# Side-chain swaps in a minibinder against an Arm DNA-binding domain

The target is an Arm DNA-binding domain-containing protein from Bacteroidaceae, and the starting design is an 80-residue minibinder.

Target sequence: MKSTFSVIYYLKRQVVKKDGTVPVMGRITVDGSQTQFSCKLTVDPKLWDTKGGRVTGRSTAALETNRMLDKMRVRINKHYQEIMERDNS

Starting design: ESKLRRVYLRLQSEMIIASKMPGVSYDDIPVAVYNAQIAIAVNPGSISEEEFKKILKDNFPPEKIKNVDVKEILKELKKQ

A model of the two together, with the target as the first chain:
Amino acid sequence: MKSTFSVIYYLKRQVVKKDGTVPVMGRITVDGSQTQFSCKLTVDPKLWDTKGGRVTGRSTAALETNRMLDKMRVRINKHYQEIMERDNS
Amino acid sequence: ESKLRRVYLRLQSEMIIASKMPGVSYDDIPVAVYNAQIAIAVNPGSISEEEFKKILKDNFPPEKIKNVDVKEILKELKKQ
Repeated sequence: MKSTFSVIYYLKRQVVKKDGTVPVMGRITVDGSQTQFSCKLTVDPKLWDTKGGRVTGRSTAALETNRMLDKMRVRINKHYQEIMERDNS
Repeated sequence: ESKLRRVYLRLQSEMIIASKMPGVSYDDIPVAVYNAQIAIAVNPGSISEEEFKKILKDNFPPEKIKNVDVKEILKELKKQ
């Protein structure tokens, strides 16, 4: 049976900071089980693309935030791949 | 430990190192350090403070670890 894996990002909309920004959370799913973690980032919720899991627009802040989210996804995927390789060796 | 738990703990291990060891890139964490951090997160007390210090010393150049607060790292790992 093939292992399944995904990472998505979403907003913790129940928490709104004084500046109007909202925390970004990640959700890791492996083989039907999932857990959440804080990305330690906040974003303007008006700019959040819920379906794409990223910040819209071309501002420096938006591009940097998306770059950080992309790097995080790459790292998490690498951890999953390394664990899969170890389990299969 | 499930695959999910192991992925999560590797991520947390990286975030703790990034926060507590400013001279170390998260790309440069040796496997032995990952394994020690995960062992502590799974079972606090499985690795003593002295043992963890030795693992750091054996796996990083001295300049990367000289100002590291090992007790604070252990504290963060035990929260996981």

The binder's first helix lies across the target's strands and helix. Its Leu4, Val7 and Leu11 meet nonpolar target residues including Ile28, Val30, Phe37 and Ile76, while its Lys3, Arg6, Arg10 and Glu14 form salt bridges. A loop and the second helix also reach the target's helix.

All structures and outcomes here are computed predictions, with no binding measured. Each design is made from, and compared with, the best so far, called the template.

## L4G and E14L

The binder's Leu4 rests against the target's Ile28, Val30, Ser33, Gln34 and Thr35. Glu14 forms a salt bridge with target Arg75 and a hydrogen bond with His79. With L4G and E14L, predicted binding comes out far weaker than for the template. The binder cannot be placed reliably. Losing either the leucine's bulk or the glutamate's charge could be responsible.

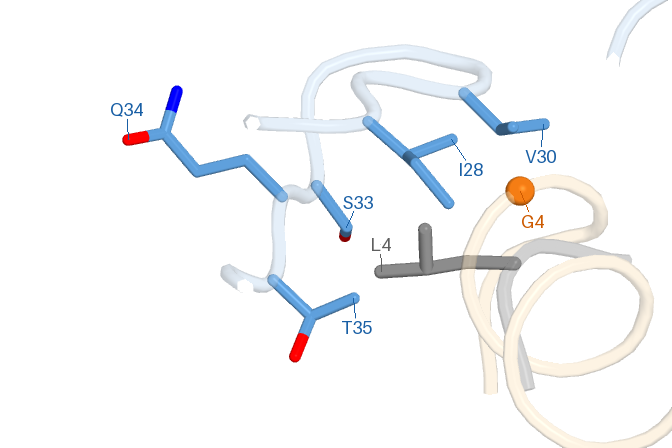
L4G overlaid on the template's pose, with the old side chain in gray, the new in orange, and target Ile28, Val30 and Ser33 to Thr35 in blue. Only one of the repeated predictions is pictured each time, with dashes for its possible hydrogen bonds; some don't hold up in repeat predictions, and the text doesn't count them.

## Y26E

Tyr26, in a binder loop, leans against target Arg75. Here is what Y26E does in the model: it raises affinity. Glu26 keeps that contact and adds a backbone hydrogen bond to Arg75, which the binder's Glu14 now also lies against. An acid probably suits this positively charged area. This design becomes the template.

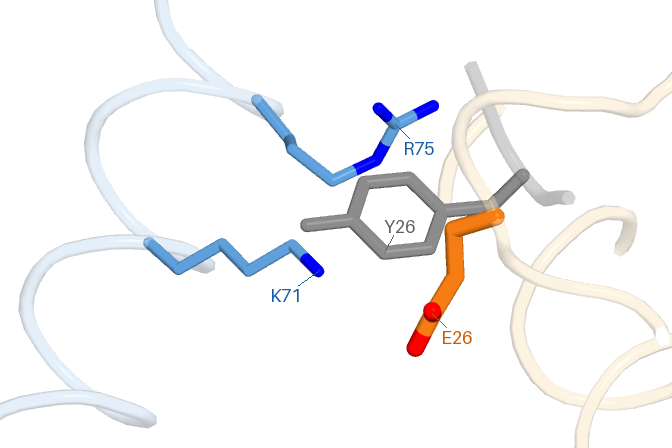
Y26E beside target Lys71 and Arg75.

## K3R and E14F

The binder's Lys3 touches target Val30 and Met84 and pairs with Asp31, while Glu14 holds target Arg75 and His79. The predicted verdict on this pair is destabilizing for binding. Arg3 trades Val30 for an extra salt bridge with target Asp87. Phe14 only rests against Arg75, and although binder Glu26 now pairs with that arginine, Glu26 and Tyr34 lose their hydrogen bonds to it. The lost polar bonds may outweigh the gains.

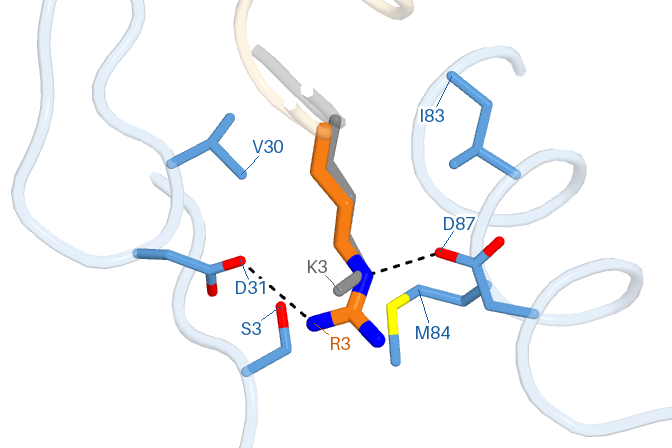
K3R with target Val30, Asp31, Met84 and Asp87.

## R6F and L11V

The binder's Arg6 touches target Ile83 and pairs with Asp87; Leu11 meets target Phe37 and Ile76. With both swaps, computed binding is much weaker than the template's. The nonpolar contacts survive, but Phe6 cannot form the salt bridge, and the shorter Val11 may fill its space less well. Either could explain the drop.

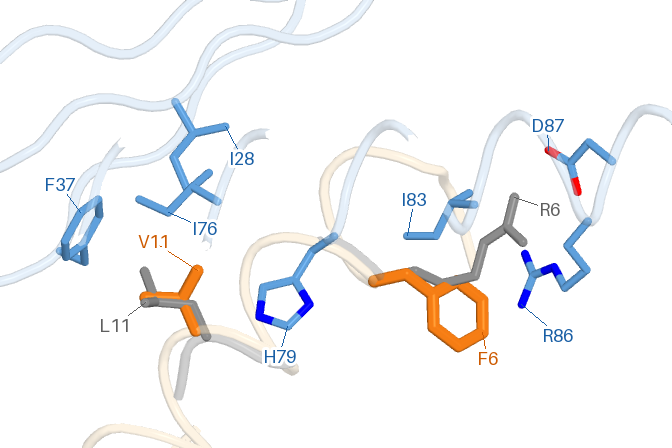
R6F and L11V with target Phe37, Ile76, Ile83 and Asp87.

## K3R

Here the only swap is at binder Lys3, the partner of target Val30, Asp31 and Met84. K3R leaves predicted affinity about unchanged. Arg3 bridges target Asp31 and Asp87 and hydrogen-bonds to Ser3, but leaves Val30. Either positive side chain seems to serve, and the template keeps its lysine.

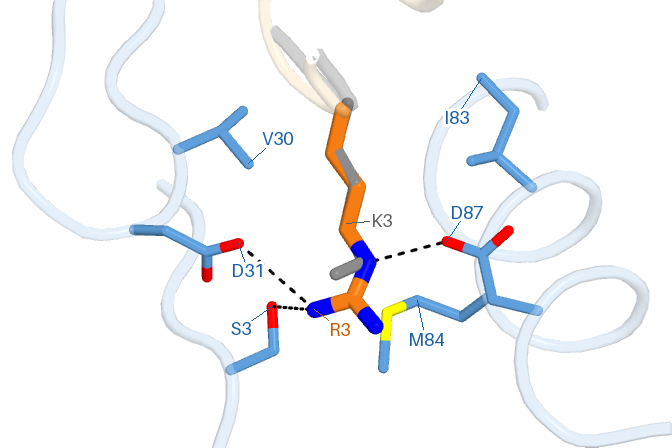
K3R among target Ser3, Val30, Asp31, Met84 and Asp87.

## K3E and E14M

These swaps replace the binder's Lys3 and Glu14, which form salt bridges with target Asp31 and Arg75 respectively. The model's verdict is strongly destabilizing. No dependable pose emerges. Glu3 would bring a negative charge toward the target's aspartates, and Met14 has none to offer Arg75, so both may contribute.

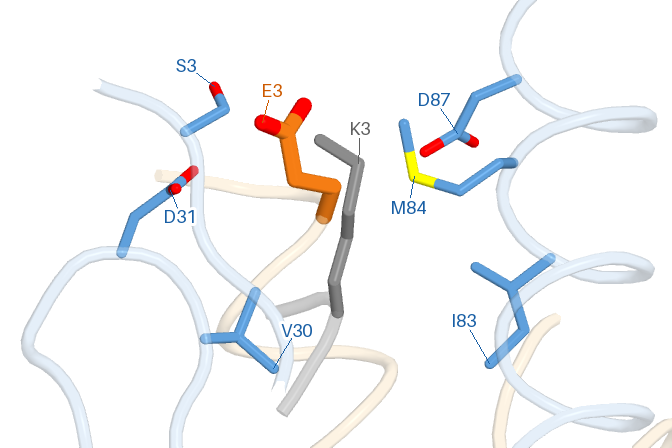
K3E near target Asp31 and Asp87.

## M21A

Met21 sits in a binder loop, with no consistent target contact. With M21A, binding is predicted to be weaker than for the template. Ala21 makes no contact either, and the small shifts elsewhere do not explain the result.

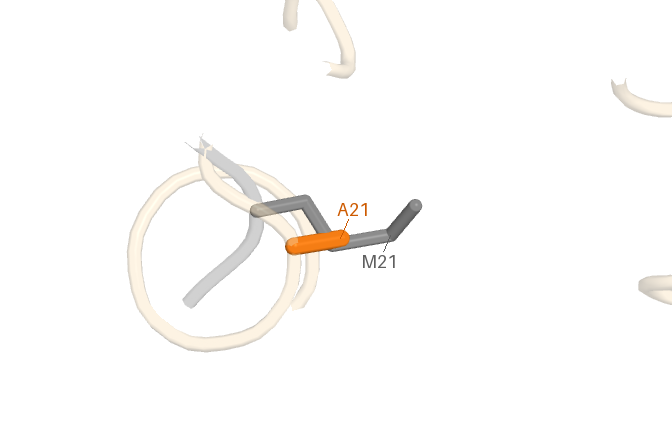
M21A, with no target residue near enough to draw.

## E14F

This design changes only the binder's Glu14, which bonds to target Arg75 and His79. The swap sharply lowers predicted affinity. Phe14 lies against Arg75 but loses the salt bridge and all contact with His79, suggesting that a ring cannot stand in for those polar bonds. The contacts leave unclear why the drop was milder alongside K3R.

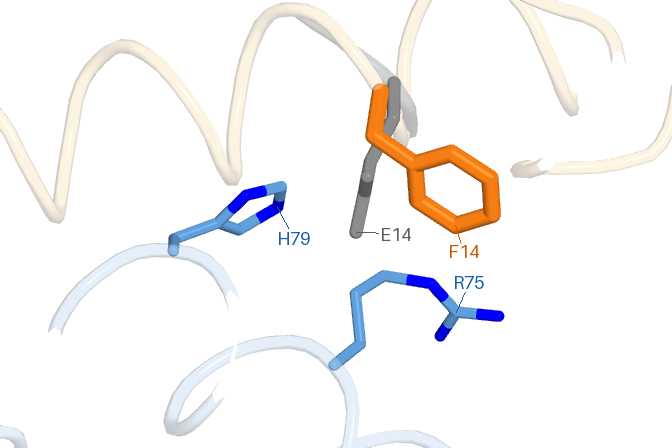
E14F with target Arg75 and His79.

## L4Y and R10K

The binder's Leu4 sits on the target's strands. Arg10 touches target His79 and Ile83 and pairs with Glu82, close to the like-charged Arg86. The computed verdict on the two swaps is heavily destabilizing. The model finds no trustworthy placement. Lysine preserves the charge, so the bulky tyrosine is the likelier cause, though this pair cannot settle that.

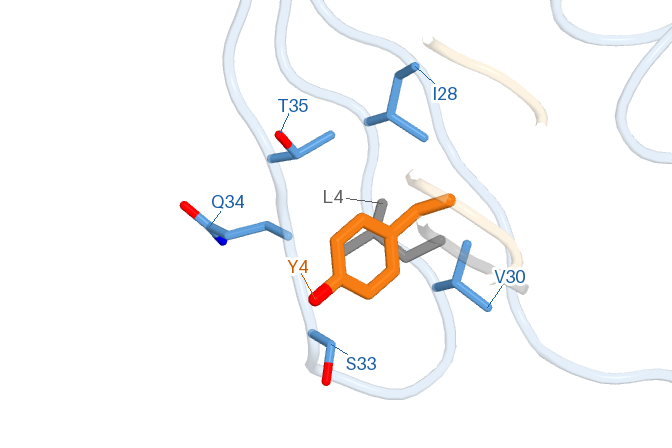
L4Y with target Ile28, Val30 and Ser33 to Thr35.

## L4F and E26L

Binder Leu4 nestles beside target Ile28 and Val30, and Glu26 meets target Arg75 through packing and a backbone hydrogen bond. With L4F and E26L, predicted binding falls far below the template's. The binder's position is uncertain. A rigid ring may fit poorly on the strands, and Leu26 removes an acid from a positive area.

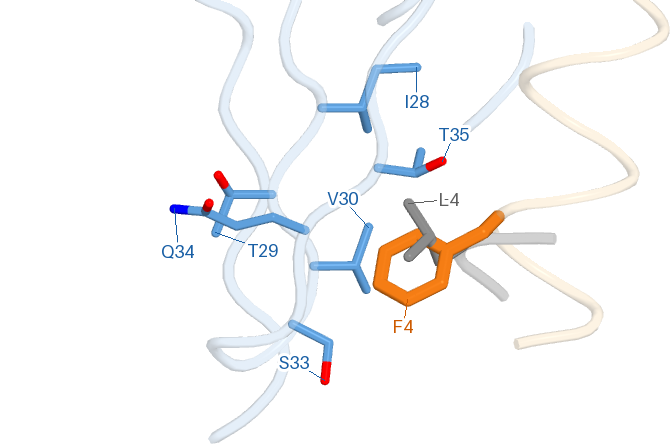
L4F with target Ile28, Val30 and Ser33 to Thr35.

## V7I

The binder's Val7 fits against target Ile28 and Tyr80. V7I lowers affinity in the model. Ile7 keeps Tyr80 but loses Ile28 despite being larger, which suggests a snug site where an extra carbon disturbs the fit.

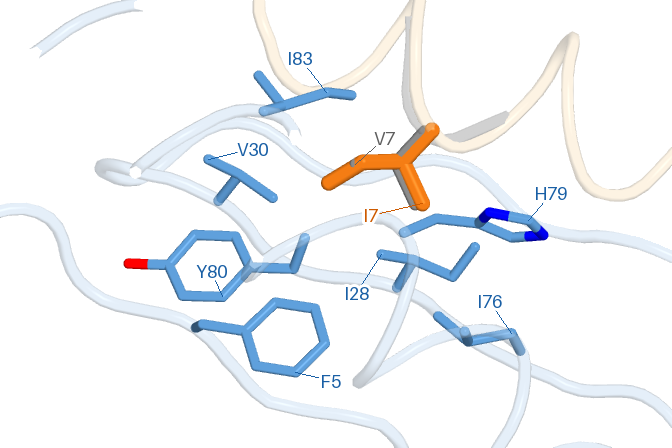
V7I among target Ile28, His79, Tyr80 and Ile83.

## K3R and N35D

Binder Lys3 contacts target Val30, Asp31 and Met84, while Asn35, on the binder's second helix, has no lasting partner. The predicted verdict is stabilizing for binding. Arg3 pairs with target Asp31 and Asp87, and Asp35 gains a salt bridge with target Arg86. Since K3R alone was neutral, the new acid probably supplies the gain. Both swaps enter the template.

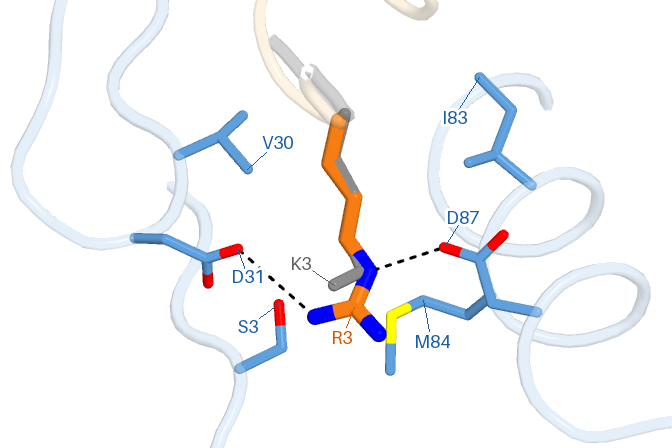
K3R with target Asp31, Met84 and Asp87.

## Q12W and E14S

The binder's Gln12 only grazes target Phe37, and Glu14 bonds to target Arg75 and His79. With these swaps, modelled binding comes out weaker than the template's. Trp12 finds no regular partner, and the short Ser14 just brushes His79. Binder Glu26 picks up a salt bridge with Arg75, apparently without making up for the one lost.

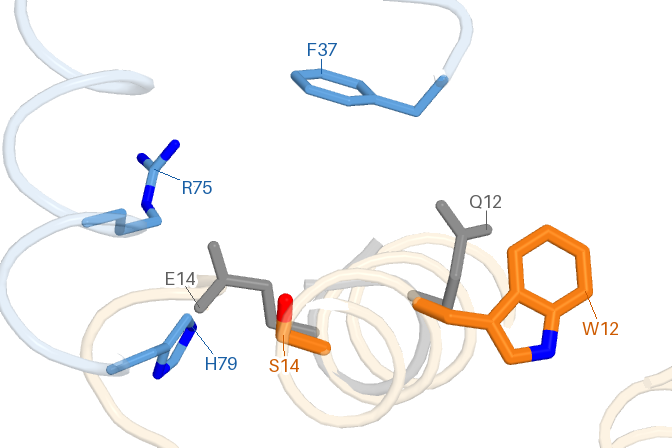
Q12W and E14S with target Phe37, Arg75 and His79.

## L4Y

This time binder Leu4, lying against target Ile28, Val30 and Ser33 to Thr35, is swapped alone. L4Y greatly lowers predicted affinity. Tyr4 keeps the other contacts but loses Ile28, and farther along, binder Glu14 and Glu26 loosen their packing against target His79 and Arg75. The ring probably cannot settle where leucine does, shifting the binder.

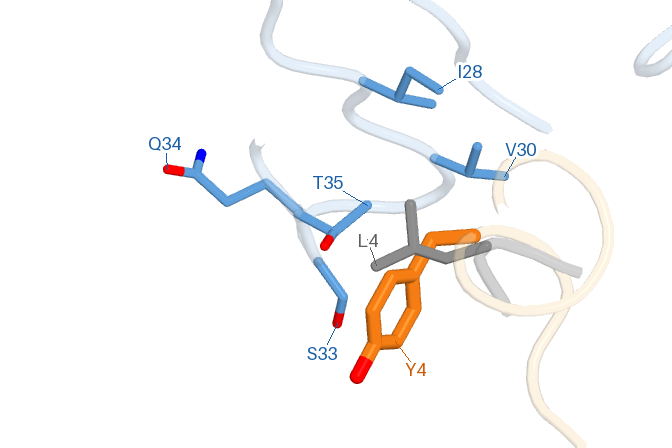
L4Y against target Ile28, Val30 and Ser33 to Thr35.

## R10F and F52L

Binder Arg10 touches target His79 and pairs with Glu82, but lies near the target's positive Arg86. Phe52, in the binder's third helix, makes no sustained target contact. The computed verdict on this pair is stabilizing. Phe10 rests on His79 and Ile83, and binder Asp27 gains a salt bridge with target Lys71. Nonpolar packing and relief from repulsion may outweigh the lost Glu82 bridge, although Leu52, still off the interface, could contribute indirectly. Both swaps are carried forward.

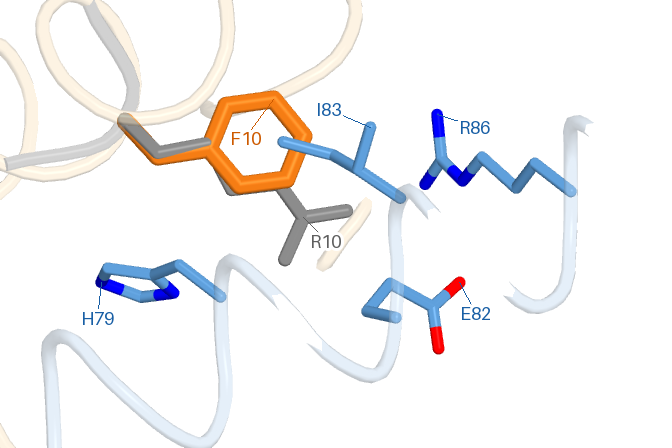
R10F with target His79, Glu82, Ile83 and Arg86.

## R3Q and V31F

The binder's Arg3 bridges target Asp31 and Asp87 and contacts Ser3, Ile83 and Met84. Binder Val31 lightly touches target Arg86. With R3Q and V31F, binding is predicted to be far weaker than for the template. Gln3 keeps Ile83 and hydrogen-bonds to Asp87 but forms no salt bridge, while Phe31 merely skims target Glu82 and Arg86. The lost charge is a plausible cause, though the added bulk may also matter.

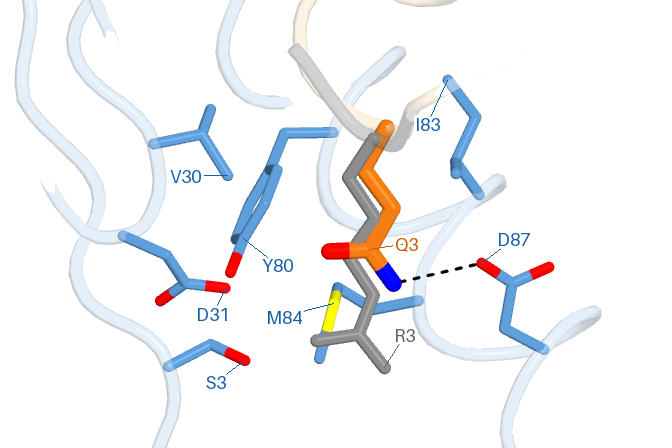
R3Q with target Asp31, Ile83, Met84 and Asp87.

## D35N

Binder Asp35 forms a salt bridge with target Arg86, and this swap restores the original asparagine. D35N lowers computed affinity by a wide margin. Asn35 no longer holds Arg86, and binder Val7 loses touch with target His79. The two side chains are nearly the same shape, so the charge is very likely what counts.

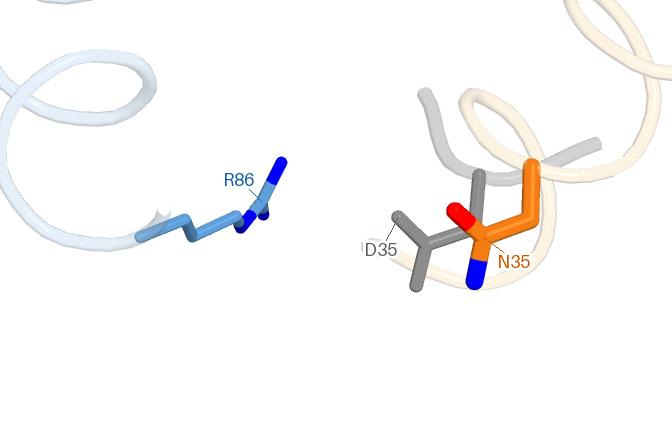
D35N beside target Arg86.

## L4N and V7H

Binder Leu4 covers the target's strands, and Val7 now touches target Ile28, His79, Tyr80 and Ile83. The predicted verdict is severely destabilizing. No credible pose remains, probably because polar side chains are costly to bury against this largely nonpolar surface. Their separate effects are unknown.

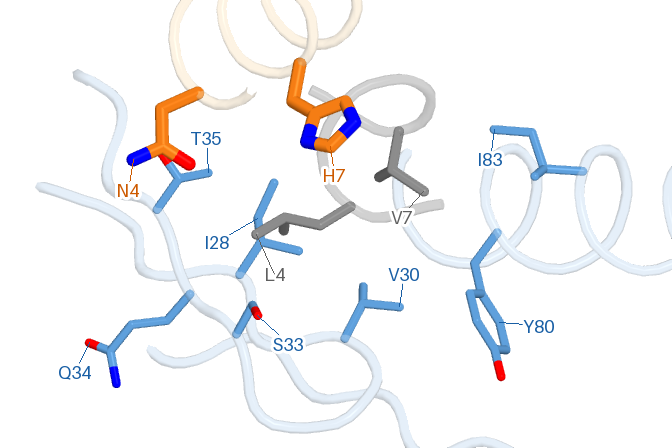
L4N and V7H overlaid on the template's pose, with target Ile28, Val30, Thr35, Tyr80 and Ile83.

## E14K and E26Q

Binder Glu14 and Glu26 both lie against target Arg75, with Glu14 forming the salt bridge and also bonding to His79. With E14K and E26Q, predicted binding is far weaker than the template's. The model cannot settle on a pose. Removing both acids and setting a lysine beside Arg75 probably turns attraction into repulsion.

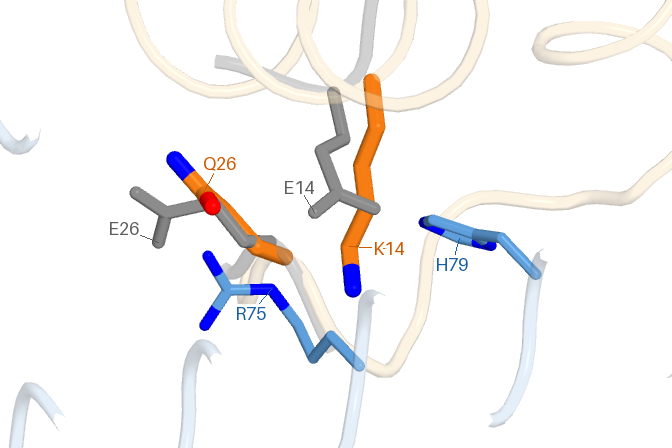
E14K and E26Q overlaid on the template's pose, with target Arg75 and His79.

## The best design

The best design carries K3R, R10F, Y26E, N35D and F52L. It is predicted to bind far better than the starting design, and its interface is modelled with confidence.

Final sequence: ESRLRRVYLFLQSEMIIASKMPGVSEDDIPVAVYDAQIAIAVNPGSISEEELKKILKDNFPPEKIKNVDVKEILKELKKQ

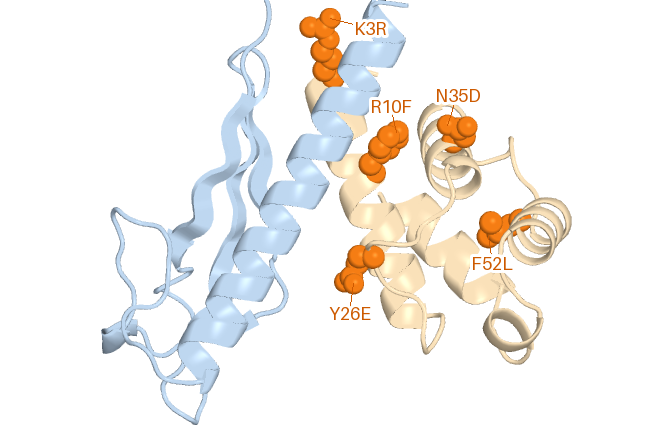
The final complex, with the target in pale blue, the binder in pale orange and the side chains that differ from the start as orange spheres.

## What this target wants from a binder

The predictions favor a closely fitted nonpolar center on the binder's first helix: leucine at position 4 against the target's strands, and valine at 7 between target Ile28 and Tyr80. Leucine at 11 and phenylalanine at 10 extend this surface, though neither position was varied alone.

Around that center, they favor complementary charges. Binder Glu14 serves target Arg75 and His79, Asp35 pairs with target Arg86, and Glu26 suits the area around Arg75. Facing the target's Asp31 and Asp87, the binder does well with lysine or arginine at 3 and arginine at 6, although those charges were only removed alongside other swaps.

The predictions argue against rings, glycine or polar residues at binder position 4, extra bulk at 7, and losing the acid at 14 or 35. As M21A suggests, even a residue with no consistent target contact may not be free to change.